# A nanobody against 5-carboxymethyl-2-hydroxymuconate isomerase

Our target is 5-carboxymethyl-2-hydroxymuconate isomerase from Alphaproteobacteria.

Target sequence: MPHLSIQYSPQLDQSHDIKALCEQLGEVMVETGVFPRAGVRVRAFPAHHEFVADGHPDNAFVAMQAFVGAGRSLEDKQGAGSAIYAVAEAFFSDRLAGGHFLLSFEIFENDPALSWKRNTILPRLKVEAEPR

Starting nanobody, numbered sequentially along the chain: DVQLQESGGGSVQAGGSLTLSCTASGLSSGLRPLGWYRQAPGKERELIATIYSLGVANYKDSVQGRFIITRDNTGDNTKSTVTLQMNRLKPEDTAVYYCNTLDAYTERRTWGQGTRVTVSS

This is the structural model for those sequences.
């Protein structure tokens, strides 16, 4: 049940297409083979209030967190994480070239005893993929 | 039907370069990662490079900085050519190199037949 959560500085909406970022991150998550397509979710939240590092008004951030189920090897998680992070790096390459930007990404593993899910998208996708 | 065909393998002395090519056909429009694996004698197959449809690439640490994966899609995105430029080759790079793709719908991998690379000291 993988999903990606993004918090970001609202000023970035003036210079970057955050919807396109979400779409690109969703695509690469599927392409890694670690995140089943039917469960992939990417969403971004502008920070209503923020403070970044020294408080300089040009400072902006993007913080991303992926949540994955248990049972994947460290190597698989590292490979997927590198691909996801590389997409974000490319998307924000202009901001990374300056001195007022923080990009971060972490992967968190869910405890299966503390995870609940009901997915109605998966059955629909299976029917659409089968011959009738 | 995804089909993968590798080429460009051969023998080279240490420090030399080779370029491997993989032609992928039968792809769904534009949305398949392509990768290179290798299998040295007596070893398991290992992933060494992946290129995603957006053009980002990942490398195994042992080849980072020496190998460059690139990708060129046809205009209709049902065919791709993936290239692995291998520089500063070492004897430990000797292996059979396999092109690979993942079908995001079925989560199945398709493999090429492999191309042999031999690096002599």
């Amino acid at each position: 049940m993988p999903h990606l959560s993004i918090q970001y500085s609202p000023q970035l909406d003036q210079s970057h297409d955050i919807k396109a970022l979400c779409e690109q991150l969703g695509e690469v998550m599927v392409e890694t083979g670690v995140f089943p397509r039917a469960g992939v979710r990417v969403r971004a939240f502008p920070a209503h209030h923020e403070f970044v590092a020294d408080g300089h008004p040009d400072n902006a951030f993007v913080a991303m967190q992926a949540f994955v189920g248990a049972g994947r090897s460290l190597e698989d998680k590292q490979g997927a994480g590198s691909a996801i992070y590389a997409v974000a790096e490319a998307f924000f390459s202009d901001r990374l070239a300056g001195g007022h930007f923080l990009l971060s990404f972490e992967i968190f593993e869910n405890d299966p005893a503390l995870s609940w899910k009901r997915n109605t998208i998966l059955p629909r996708l299976k029917v659409e993929a089968e011959p009738r | 039907d995804v089909q993968l065909q590798e080429s460009g393998g051969g023998s080279v002395q240490a420090g030399g370069s080779l370029t491997l090519s993989c032609t992928a056909s039968g792809l769904s429009s534009g949305l398949r990662p392509l990768g290179w694996y290798r299998q040295a004698p007596g070893k398991e197959r290992e992933l060494i490079a992946t290129i995603y449809s957006l053009g980002v690439a990942n490398y195994k640490d042992s080849v980072q900085g020496r190998f460059i994966i690139t990708r060129d899609n046809t205009g209709d995105n049902t065919k791709s050519t993936v290239t692995l430029q291998m520089n500063r080759l070492k004897p430990e790079d000797t292996a059979v190199y396999y092109c690979n793709t993942l079908d995001a719908y079925t989560e199945r991998r398709t493999w090429g037949q492999g191309t042999r690379v031999t690096v002599s000291s």

The structures here are computed models, so every effect on binding is a prediction, not a measurement.

## 1. L31F and P33W

We begin with L31F and P33W, which are predicted to destabilize the complex severely. In the starting design, CDR1 residues Leu31 and Pro33 rest against the target's Glu27 and Glu31, respectively. Two aromatic rings may crowd that surface, though the variant has no reliable placement to inspect.

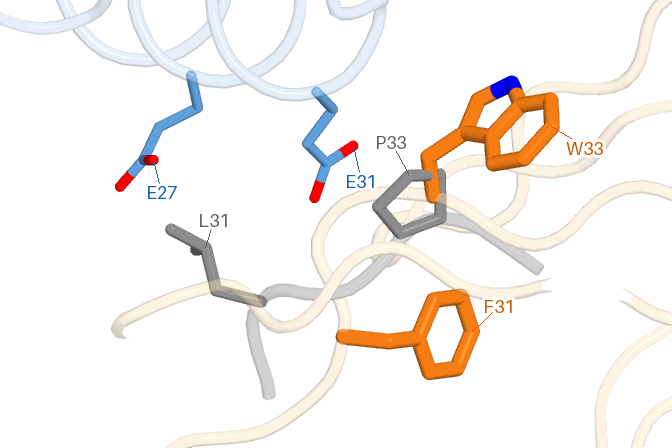
L31F and P33W are overlaid on the earlier pose near target Glu27 and Glu31, with old side chains gray, new ones orange and target residues blue. Here and below, any dashes link polar atoms that lie close in one sampled model; some don't hold up in repeat predictions, and the text doesn't count them.

## 2. Y52W and S53L

Pairing Y52W with S53L is predicted to weaken binding greatly. In CDR2, Tyr52 nestles against the target's Val28, Glu31, Thr32 and Ala83, while Ser53 hydrogen-bonds to that glutamate through backbone and side chain. Tryptophan needs more room and leucine has no hydroxyl, but without a dependable pose we cannot say which matters.

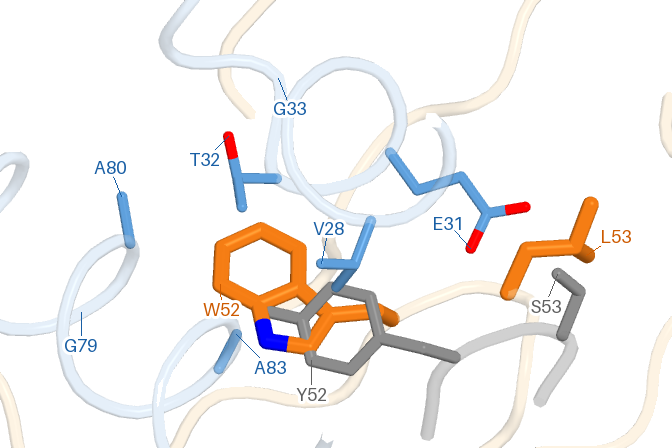
Y52W and S53L appear with target Val28, Glu31, Thr32 and Ala83.

## 3. L54F and Y105R

L54F with Y105R is predicted to weaken binding. The binder's Leu54 touches target Gln24 and Val87, and Tyr105, in CDR3, lies against target Arg37. The new geometry is uncertain, but arginine beside arginine could repel, and phenylalanine may fit less well than leucine.

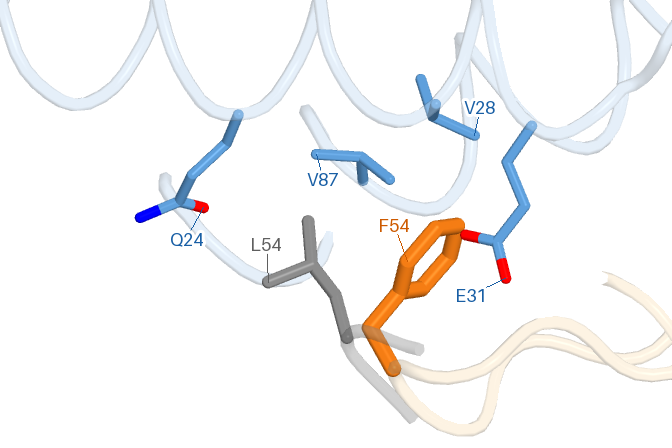
L54F is shown with target Gln24, Val28, Glu31 and Val87.

## 4. Y52W and V56M

For Y52W with V56M, the prediction is a strongly destabilized complex. The binder's Val56 sits on the target's Ala86 and Val87, close to the patch under Tyr52. Both substitutions add bulk, perhaps too much for this helical surface, and no convincing pose emerges.

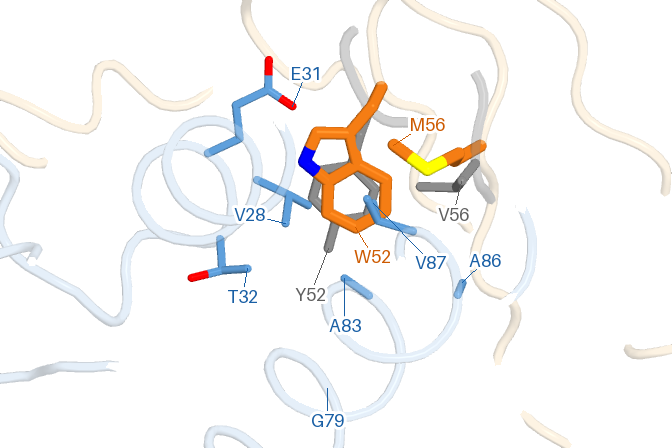
Y52W and V56M are superimposed on the earlier pose near target Val28, Ala83, Ala86 and Val87.

## 5. S53T and Y105N

S53T and Y105N together are predicted to weaken binding sharply. Threonine keeps a hydroxyl but adds a methyl group near target Glu31, while asparagine removes the ring lying on target Arg37. Either could be costly, and the model cannot place the variant with confidence. The starting design is still the running best.

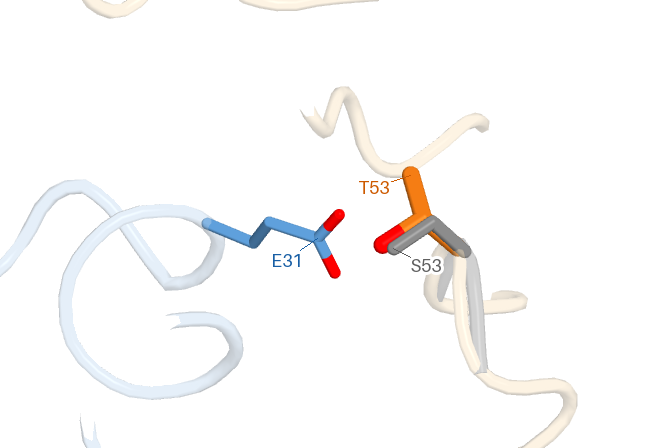
S53T is overlaid on the earlier pose beside target Glu31.

## 6. P33N and N58L

Next come P33N and N58L, predicted to stabilize the complex. Where proline simply touched target Glu31, Asn33 hydrogen-bonds to its backbone. Leu58 gives up asparagine's hydrogen bond to the target's Gly79 backbone, keeps touching target Ser82 and reaches Ala83. Both the new bond and the nonpolar contact may help. This pair becomes the running best.

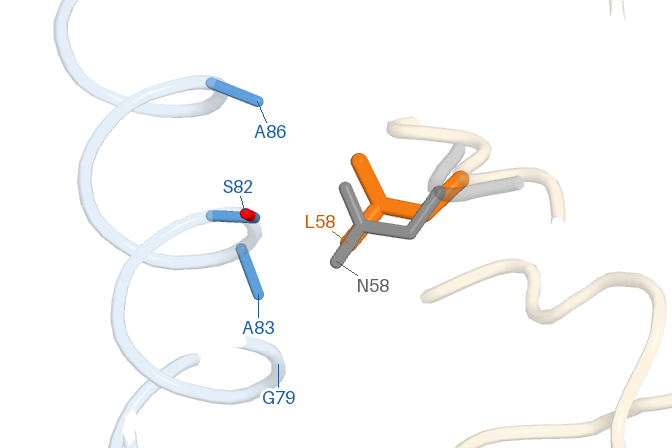
N58L appears with target Gly79, Ser82, Ala83 and Ala86.

## 7. Y52E and Y105E

Y52E plus Y105E is predicted to destabilize the complex greatly. Glutamate at binder position 105 could in principle attract target Arg37, but at 52 it would bring negative charge to a partly nonpolar patch beside target Glu31. Two aromatic contacts are also at stake. With no trustworthy pose, these remain inferences.

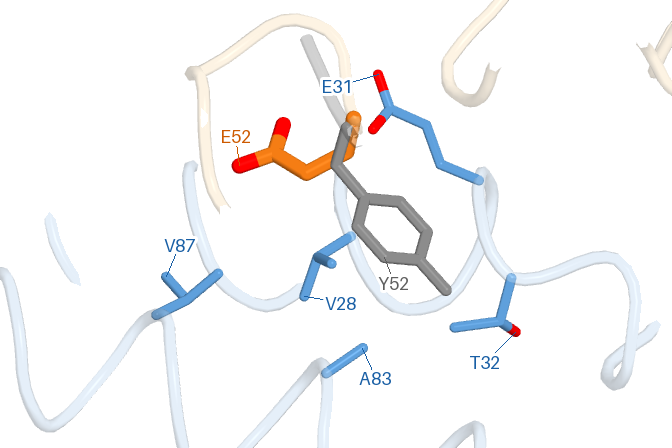
Y52E is superimposed on the earlier pose near target Val28, Glu31, Thr32 and Ala83.

## 8. Y52P and Y105N

With Y52P and Y105N, binding is predicted to weaken drastically. Again the binder loses the rings that cover target Val28 and Arg37, and proline may also distort CDR2. How the variant would sit is unresolved.

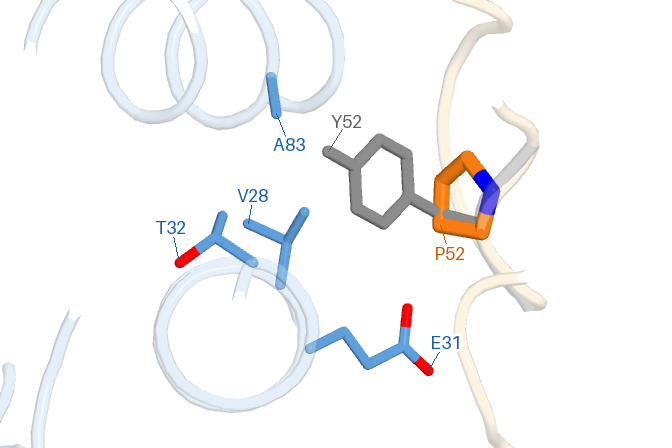
Y52P is overlaid on the earlier pose near target Val28, Glu31, Thr32 and Ala83.

## 9. N33L and Y52N

Combining N33L and Y52N is predicted to leave the complex much less stable. Leucine's side chain cannot hydrogen-bond to the target's Glu31 backbone, and asparagine offers far less surface than tyrosine. Both losses are plausible, although the modeled arrangement is too uncertain to confirm them.

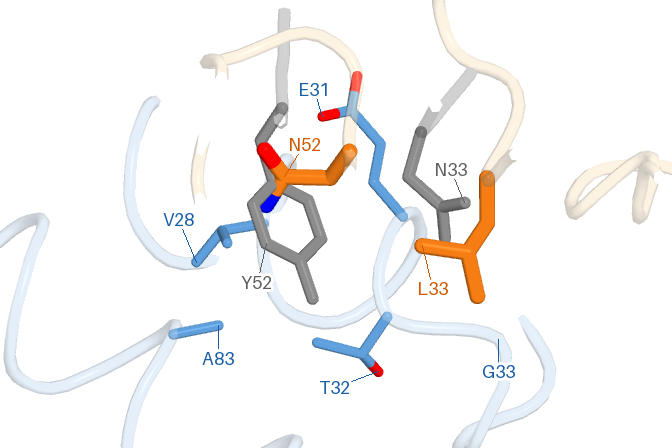
N33L and Y52N are shown with target Val28, Glu31, Thr32 and Ala83.

## 10. S53R and A104G

S53R with A104G is predicted to strengthen binding. Arg53 keeps its backbone hydrogen bond to target Glu31 but loses serine's side-chain bond, and Gly104 only grazes target Val30, which alanine leaned on. These contacts do not explain the gain, though positive charge may suit this acidic stretch. Both substitutions join the running best.

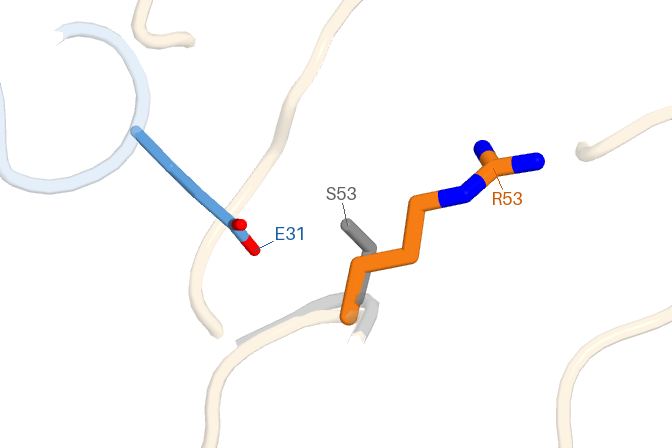
S53R appears beside target Glu31.

## 11. R32F and E107R

Now take R32F and E107R, which are predicted to stabilize the complex greatly. Binder position 32 just brushes target Glu31, before and after. In CDR3, Glu107 only skimmed the target loop at Gly33, Phe35 and Pro36, whereas Arg107 settles against Gly33. That might help, yet it also brings positive charge near target Arg72, so the contacts hardly account for so large an effect. We carry both forward in the running best.

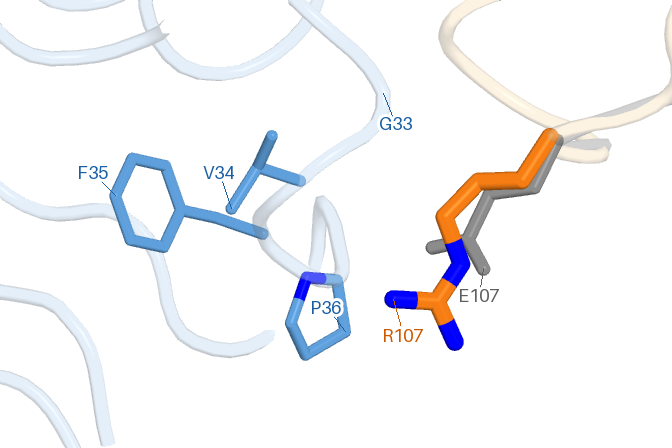
E107R is shown with target Gly33, Val34, Phe35 and Pro36.

## 12. F32Y and R107G

F32Y and R107G are predicted to weaken binding. Tyr32 is as marginal a partner for target Glu31 as phenylalanine, while Gly107 has no lasting contact with the target. This suggests that arginine's contact with target Gly33 is useful despite the nearby like charge, though the added hydroxyl at 32 could also matter.

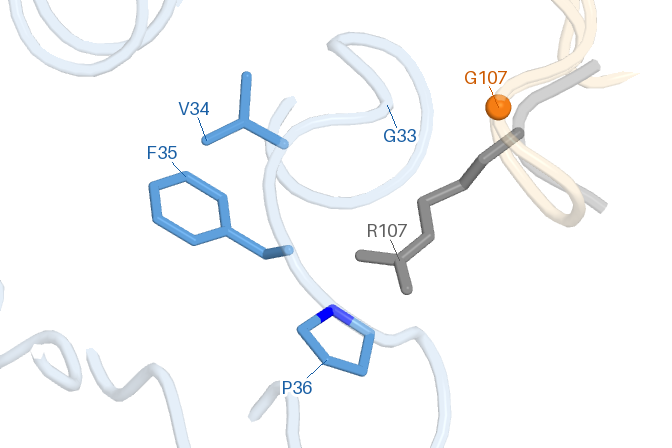
R107G appears with target Gly33, Val34, Phe35 and Pro36.

## 13. N33D and L58Y

The prediction for N33D with L58Y is a badly destabilized complex. Aspartate removes the binder's side-chain hydrogen-bond donor and puts negative charge beside target Glu31. Tyrosine may be too large where leucine meets target Ser82 and Ala83. No firm pose is available to test either idea.

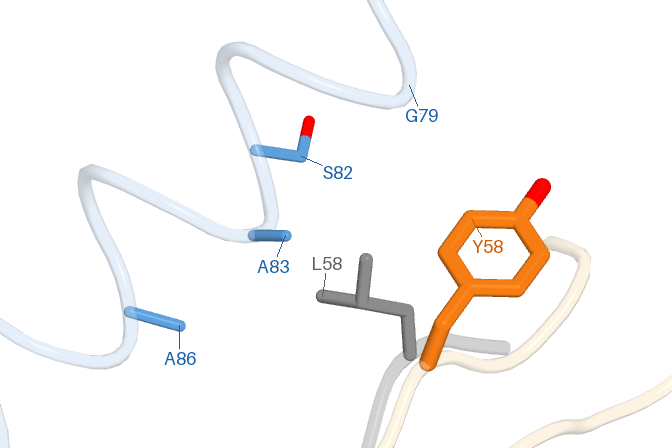
L58Y is overlaid on the earlier pose near target Gly79, Ser82, Ala83 and Ala86.

## 14. Y52N and L102E

Y52N paired with L102E is predicted to weaken binding substantially. The binder's Leu102, in CDR3, lightly touches target Glu31, Thr32 and Gly33, so glutamate there might be repelled. Losing the Tyr52 ring is the other suspect, and the variant's placement is unclear.

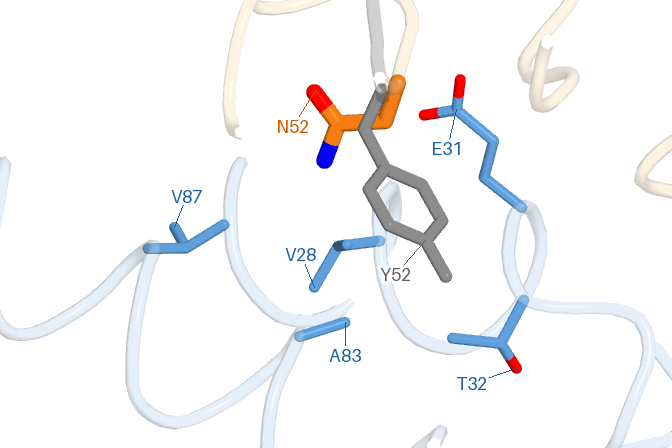
Y52N is superimposed on the earlier pose near target Val28, Glu31, Thr32 and Ala83.

## 15. L31F and N33S

Together, L31F and N33S are predicted to destabilize the complex. Phe31 retains contact with target Glu27 and Val30 but loses Glu31, and the shorter Ser33 no longer hydrogen-bonds to that glutamate's backbone.

The effects spread. The binder's framework Arg71 loses its salt bridge to target Glu31, and Leu54 leaves target Val87. A new hydrogen bond from Tyr105 to target Arg37 apparently cannot compensate.

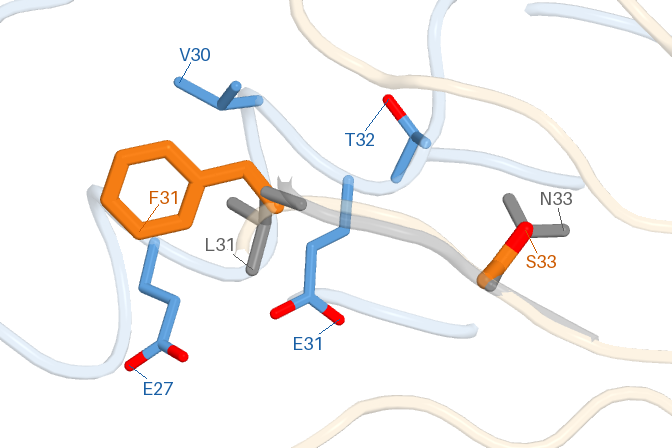
L31F and N33S are shown with target Glu27, Val30, Glu31 and Thr32.

## 16. Y52N and L54M

Y52N with L54M is predicted to weaken binding greatly, with no reliable pose. Methionine preserves nonpolar character where Leu54 meets target Gln24 and Val87, so the missing tyrosine seems the likelier cause. Every variant lacking Tyr52 fares much worse, although each carries a second substitution.

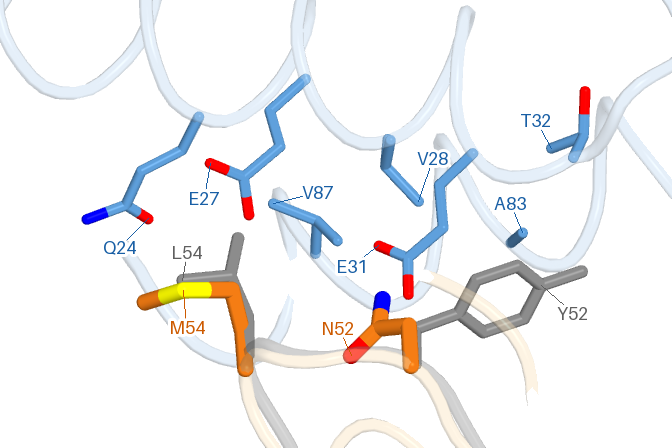
Y52N and L54M are overlaid on the earlier pose near target Gln24, Val28, Glu31 and Val87.

## What this target wants

The overall best comes from step 11 and carries R32F, P33N, S53R, N58L, A104G and E107R. Its interface is modeled with confidence, and it is predicted to bind far more strongly than the starting design.

Final sequence: DVQLQESGGGSVQAGGSLTLSCTASGLSSGLFNLGWYRQAPGKERELIATIYRLGVALYKDSVQGRFIITRDNTGDNTKSTVTLQMNRLKPEDTAVYYCNTLDGYTRRRTWGQGTRVTVSS

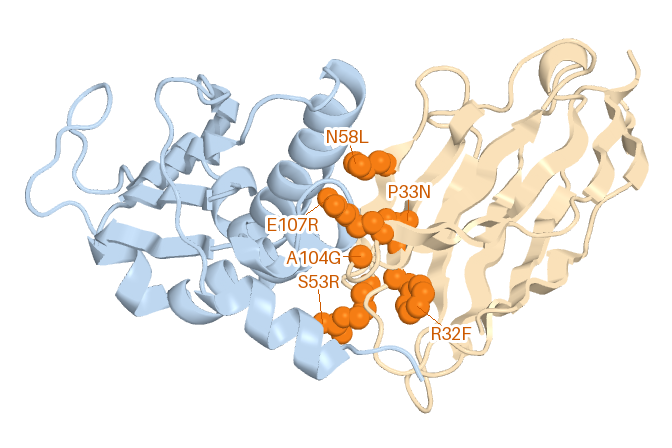
The final complex shows the target in pale blue and the binder in pale orange, with side chains changed from the start as orange spheres.

The predictions favor a CDR2 fitted closely to the target's helices: tyrosine at binder position 52, with aliphatic Leu54, Val56 and Leu58 covering the stretch from target Ser82 to Val87.

They also favor hydrogen-bond donors and positive charge around the target's two glutamates. In the final model, the binder's Asn33 bonds to the Glu31 backbone and Arg71 forms a salt bridge with its side chain. Arg53 keeps its backbone bond to Glu31 and makes a salt bridge with Glu27, while Leu31 lies across both glutamates and Val30. From CDR3, Tyr105 covers target Val30 and Arg37, and Arg107 meets target Gly33. The binder's Phe32 and Gly104 arrive with predicted gains but have no clear interface role.

Because the substitutions come in pairs, individual preferences remain inferences. With that caution, the predictions favor keeping both tyrosines, and avoiding acidic side chains near target Glu31 and larger aromatic ones at binder positions 31, 33, 54 and 58.